The target was a response regulator from Alphaproteobacteria.

Target sequence: MLRVICGHVQEDFRVPDDILISVIDDDESLCLAMVGLIRSFGYRASGHGSAEAFLRSGEMARARCIVTDIHMAGLNGLELKQLLDEQECHVPVIMMTARTEEALLMRARESGALCLLQKPFPADALIGWIDKALAT

Starting minibinder: MSEEERKRYEELIEEMMEIFAGMSNEDKEELLEDFMEEFKNDPEVREEFERLKGGSSKEKDKFFLKLLRKAPPEHYQFYLPIVKNFARRRRRR

The two are predicted to dock like this:
């Protein structure tokens, strides 16, 4: 119930102040909206307009969850996932797509992504999957 | 866009405006600052916000509605939790 830490009171004991969620989408407006949403739930979040920008940021080493669009110019979301696997990066990946082709769904499942969200999706779905990604 | 979708989007706007209108003038300004990221590529929006800083609560209400009308309606589902969570955190002190 109530927890008392010897000599220390004030702060609550469970603040997710260092949890970083990286968002990758070349639709800048949607990317900013998702970042704002994620931050409103108490997480840190950053947005990137391409997989290459994300990789240059160094966030692969720090992020606790990656939310990426599949269909991007340059390195796409599936290729990004494969690159992460090759580097033994096990950060959970949530993929997003506006397309519903069965072959795409199969490739996303086979990639080992945590889930594939079809755009447009509810805010609750994104937050729910992020929460799932953060629970081991 | 279907009539059902338009009605749903209007209901989202109404809910956000009701929450926003109930905020203090200072809190309205802080939330609008957060929303400026969404419109950073529209210099007229940024200029209007800078002019209304320190202005009336009513001016901020009109400006927020204008921002919502400019945004793609499919983003309203993401904006509503932002507005709700912001208001919740400000009421707790």

All structures and binding effects described here were predictions from computer-built interfaces, not measurements.

## Candidate 1: H75->L

We began with H75->L, in the binder's fifth helix. The histidine had hydrogen-bonded to the target's S29 and rested against S29 and L30. Predicted binding was stronger, and this candidate became the parent, the design on which further replacements were made.

Leucine gave up the hydrogen bond but still touched S29 and L30, and it reached A33 too. Nearby, the binder's F78 lost touch with the target's M34. Extra nonpolar contact along this target helix probably outweighed an exposed hydrogen bond, which water could just as well supply.

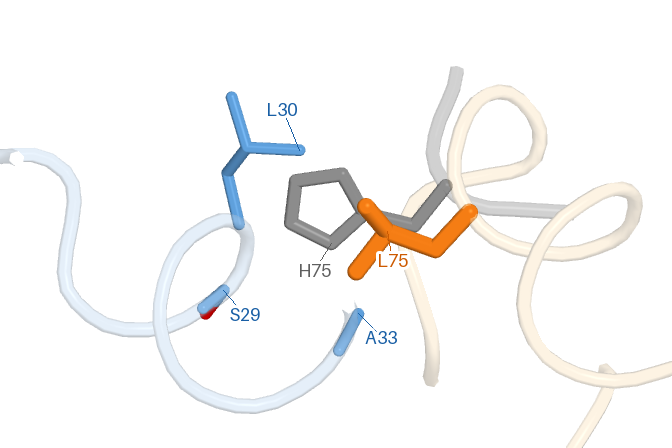
H75->L beside the target's S29, L30 and A33, with the old side chain in gray, the new one in orange and target residues in blue. Only one of the repeated predictions is pictured each time, with dashes for its possible hydrogen bonds; the text counts only contacts that most of the models share.

## Candidate 2: N41->D

Next came N41->D, in a binder loop where the parent's asparagine only grazed the target's E28 and S29. The prediction was for weaker binding, so asparagine stayed.

Aspartate, though nearly the same shape, placed a negative charge close to E28. Repulsion between the carboxylates was the likely cost: even a light contact can be sensitive to charge.

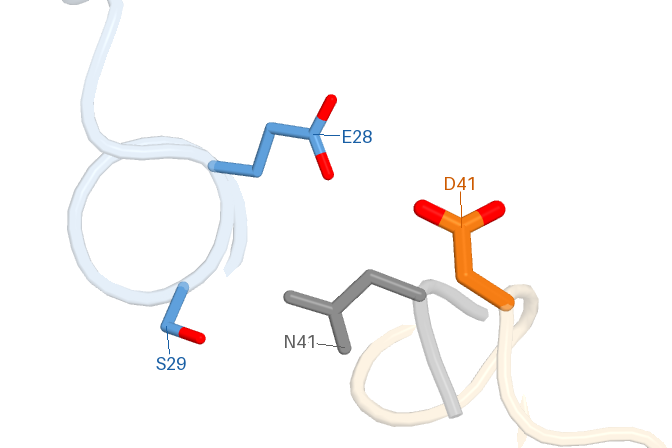
N41->D near the target's E28 and S29.

## Candidate 3: F78->M

F78->M took us back to the fifth helix, where the phenylalanine lay against the target's L30, A33, L37, F121 and A123. Predicted binding weakened, and the parent was retained.

Methionine held on to A33, F121 and A123 but missed L30 and L37. The binder's neighboring Q77 also lost its contact with P122 and its hydrogen bond to the A123 backbone. A slim, flexible chain apparently could not span this hydrophobic patch as a broad ring did.

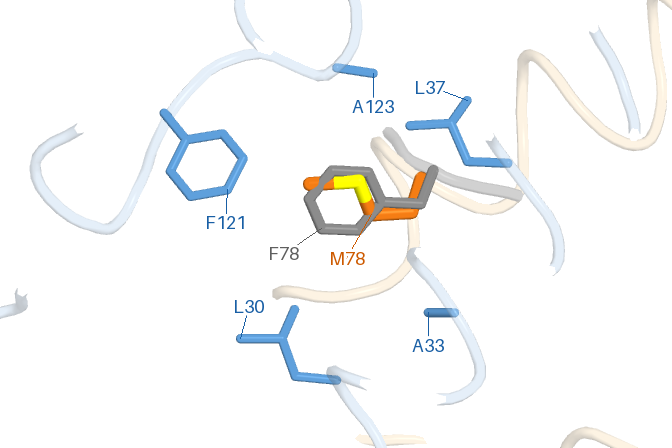
F78->M among the target's L30, A33, L37, F121 and A123.

## Candidate 4: P81->W

About a helical turn along, P81->W replaced a proline that touched the target's L37 and F41. Predicted binding hardly moved, and we kept the proline.

Tryptophan preserved those contacts and extended to D124, while the binder's Q77 settled against A123 and F78 regained M34. So there was room for a large ring, but the added contacts did not explain the flat result.

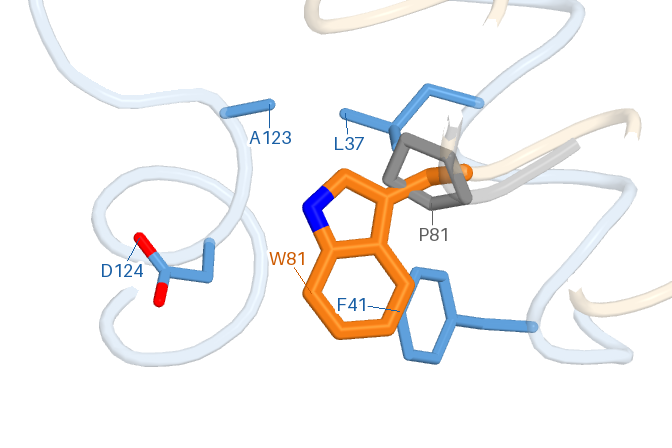
P81->W with the target's L37, F41, A123 and D124.

## Candidate 5: R92->K

Near the binder's C-terminus, R92->K changed an arginine with no lasting contact with the target. This candidate was level with the parent in predicted binding and was not adopted.

Lysine kept the positive charge and merely brushed the target's V9, presumably too faint a touch to matter.

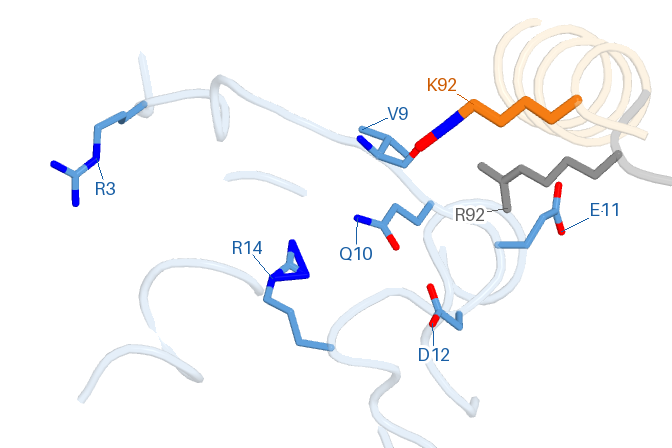
R92->K near the target's N-terminal stretch, including V9, D12 and R14.

## Candidate 6: R92->Q

At the same position, R92->Q exchanged that unengaged arginine for a neutral amide. Again predicted binding was essentially unchanged, and arginine remained.

Glutamine found no regular partner either. Together with the lysine result, this suggested that the interface did not depend on a charge here.

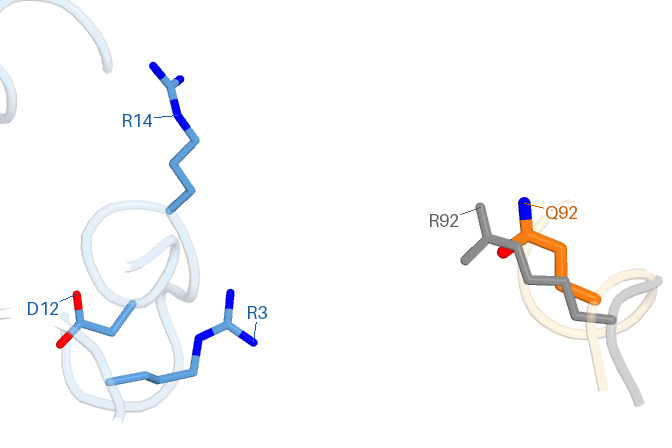
R92->Q with the target's R3, D12 and R14.

## Candidate 7: R91->E

One residue earlier, R91->E reversed the charge of another arginine that had no stable hold on the target. Binding was predicted to be about the same, so the parent stood.

Glutamate made no persistent contact. In contrast to position 41, a new negative charge was tolerated here, probably because it was not held near an acidic target residue.

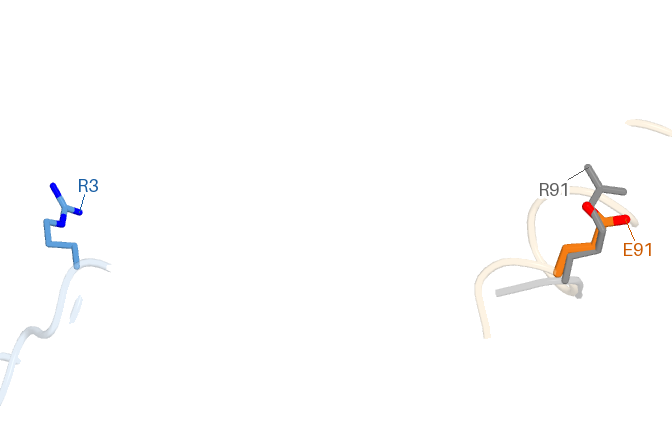
R91->E with the target's R3.

## Candidate 8: F78->N

With F78->N, a small polar side chain replaced the ring that bridged the target's L30, A33, L37, F121 and A123. Predicted binding was far weaker, and we discarded the candidate.

The modelling gave no reliable placement for the binder, so there were no new contacts to interpret. Most likely asparagine was both too short to cover the patch and too polar to be buried there without hydrogen-bonding partners.

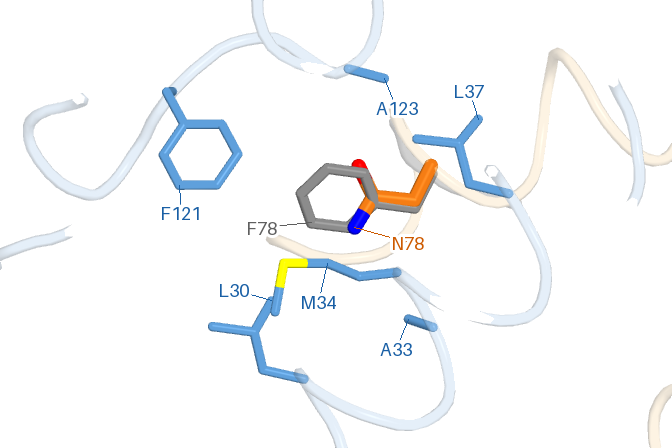
F78->N, laid onto the parent's pose, among the target's L30, A33, M34, L37, F121 and A123.

## Candidate 9: F78->R

F78->R put a long, charged side chain in place of the same ring on the same hydrophobic patch. Here too the prediction was for much weaker binding, and phenylalanine was kept.

Once more, the binder could not be positioned with confidence. Arginine had ample length, but burying its charge among nonpolar groups would be costly. The series suggested that hydrophobic character was the basic requirement at position 78, with methionine meeting it yet lacking the ring's coverage.

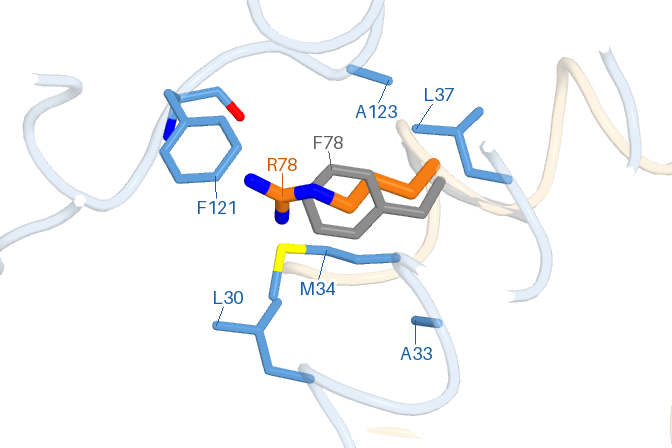
F78->R, superimposed on the parent's pose, with the target's L30, A33, M34, L37, F121 and A123.

## Candidate 10: N85->E

Farther down the fifth helix came N85->E. The asparagine had sat against the target's S40, hydrogen-bonding to both its side chain and its backbone. Predicted binding became far weaker, and the replacement was dropped.

Glutamate touched S40 and F41, but the hydrogen bonds were gone. An asparagine amide can donate as well as accept, whereas a charged carboxylate only accepts. That difference, along with extra length and a charge beside F41, plausibly accounted for the loss.

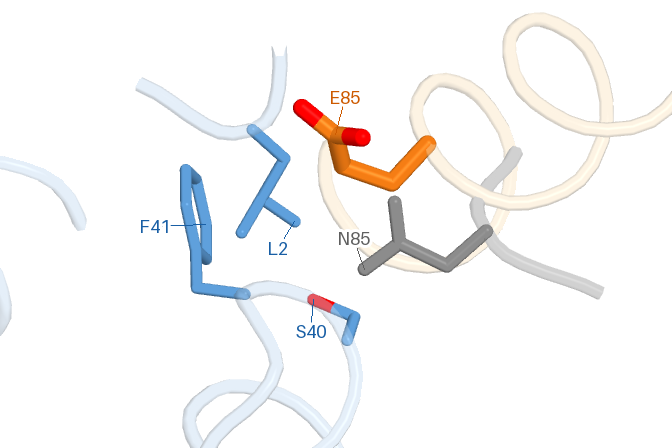
N85->E beside the target's S40 and F41, with L2 also shown.

## Candidate 11: R89->Y

Another turn on, R89->Y replaced an arginine that hydrogen-bonded to the backbone of the target's S40. The computed binding was comparable to the parent's, and we stayed with arginine.

Tyrosine formed no lasting contact, and the binder shifted on the target. The arginine's bond seemed dispensable, although the shift made its contribution hard to isolate.

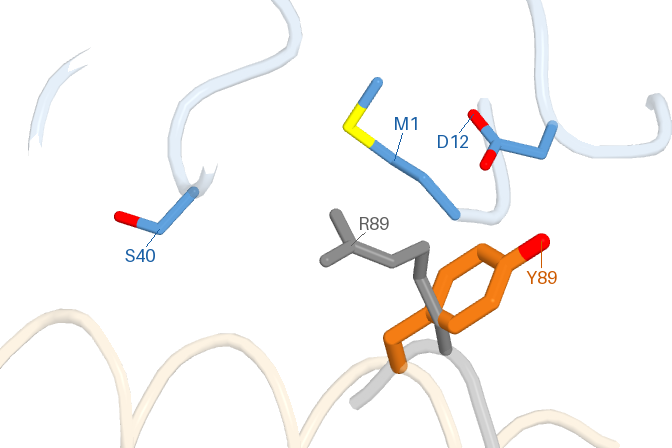
R89->Y with the target's M1, D12 and S40.

## Candidate 12: R91->A

R91->A trimmed an arginine without a regular target partner down to a methyl group. It made no real difference to predicted binding and was not carried forward.

Alanine likewise stayed clear of the target. Since neither charge reversal nor truncation mattered, this side chain appeared to lie outside the working interface.

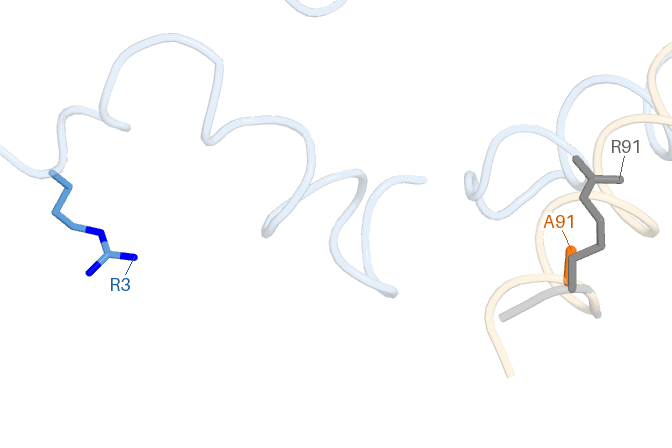
R91->A with the target's R3.

## Candidate 13: R88->K

R88->K swapped one basic residue for another, at a fifth-helix position that made no consistent contact with the target. Predicted binding held steady, and the parent was unchanged.

Lysine was equally unengaged. So conservative a swap told us little about what else the position would accept.

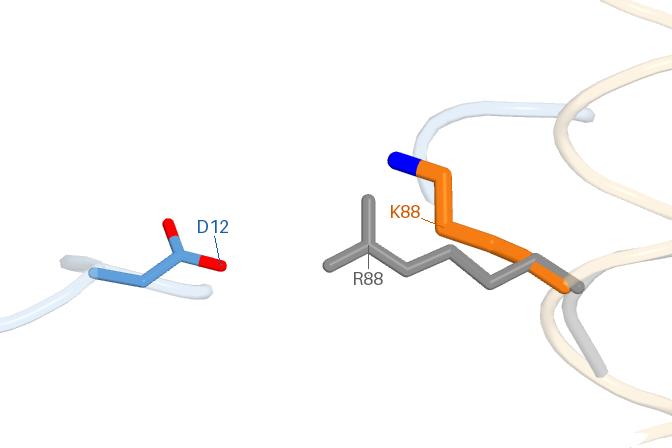
R88->K with the target's D12.

## Candidate 14: E38->Q

We then moved to the binder's second helix for E38->Q. In the parent, the glutamate was modelled with a hydrogen bond to the backbone of the target's A33. Stronger binding was predicted, and this candidate, carrying both L75 and Q38, became the new parent.

Glutamine hydrogen-bonded to the backbone at L32 as well as A33, and it leaned against L32. A neutral amide was probably easier than a carboxylate to bury against this largely nonpolar surface, and it could donate hydrogen bonds too.

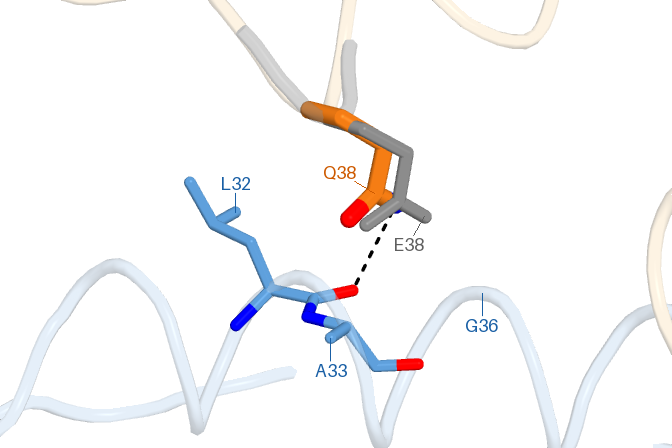
E38->Q beside the target's L32, A33 and G36.

## Candidate 15: G55->S

G55->S added a small side chain to a binder loop, where glycine had no sustained contact with the target. The prediction showed no appreciable change in binding, so glycine stayed.

Serine also remained away from the interface, which presumably left it little to influence.

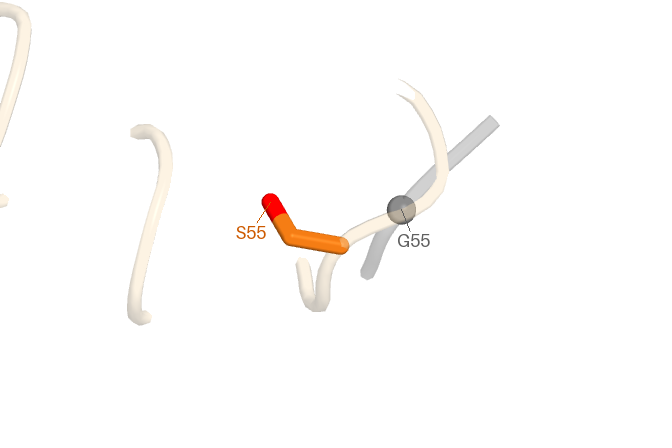
G55->S, with no target residue close enough to be drawn.

## Candidate 16: I82->H

Back in the fifth helix, I82->H replaced an isoleucine nestled against the target's G36, L37 and S40. Predicted binding was weaker than the parent's, and isoleucine was retained.

Histidine touched G36 and S40 but lost L37. Elsewhere, the binder's F78 picked up M34 and its Y79 picked up A33, while Q38 lost its backbone hydrogen bonds. A flat, polar ring probably fitted less well where the tiny G36 left room for a branched hydrocarbon, and it seemed to disturb its neighbors.

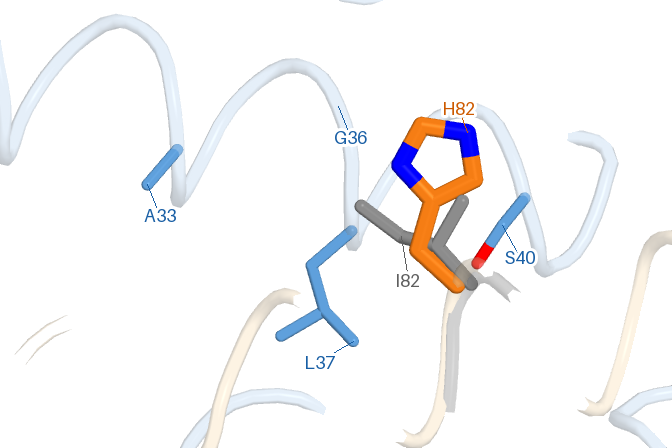
I82->H against the target's A33, G36, L37 and S40.

## Candidate 17: Q38->M

Q38->M replaced the glutamine that touched the target's L32 and hydrogen-bonded to the backbone of L32 and A33. The two designs came out about even in predicted binding, and glutamine was kept.

Methionine lay against L32 and A33 without those hydrogen bonds. Either nonpolar contact compensated for them, or glutamine's advantage over glutamate had come mainly from removing the charge. Both readings pointed to a neutral side chain.

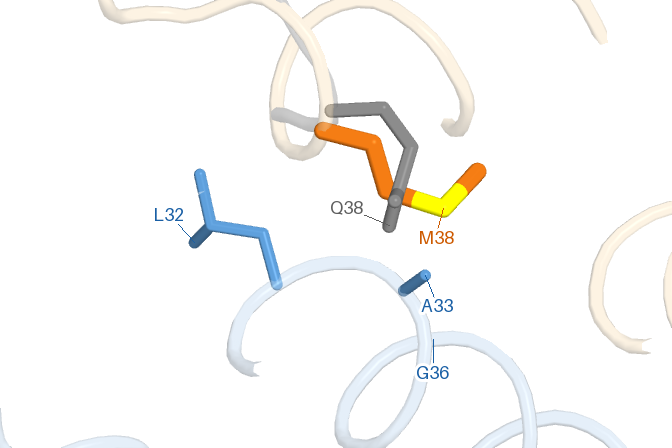
Q38->M beside the target's L32, A33 and G36.

## The design and its target

The best design overall was candidate 14, with H75->L/E38->Q. Its predicted binding was far stronger than that of the starting design, and its interface was modelled with confidence.

Final sequence: MSEEERKRYEELIEEMMEIFAGMSNEDKEELLEDFMEQFKNDPEVREEFERLKGGSSKEKDKFFLKLLRKAPPELYQFYLPIVKNFARRRRRR

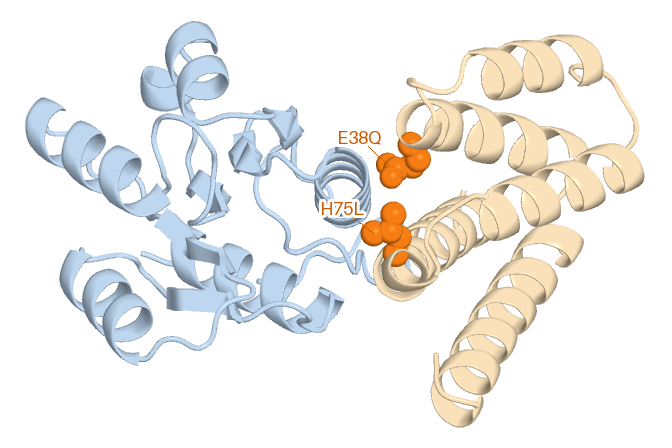
The whole final complex, with the target in pale blue, the binder in pale orange and the side chains that differ from the start as orange spheres.

So what did this target want? Above all, the predictions favored nonpolar coverage of its helix from S29 to F41 and of the adjoining F121 and A123. The binder's F78 was central: phenylalanine did better than methionine, and far better than a polar or charged residue. Around it, leucine was preferred to histidine at binder position 75, and isoleucine to histidine at 82. Position 81 accepted proline or tryptophan against the target's L37 and F41.

At the edges, the predictions favored neutral side chains: asparagine at binder position 85 to hydrogen-bond with the target's S40, glutamine or methionine at 38 against L32 and A33, and asparagine at 41 beside E28. The binder's Q77 also hydrogen-bonded to the backbone of the target's F121 and A123, and its K40 touched L32, though neither was tested. The replacements tried at binder positions 55, 88, 89, 91 and 92 changed little.

The things to avoid, by these predictions, were acidic residues at binder positions 38, 41 and 85, and polar side chains on the target's hydrophobic center.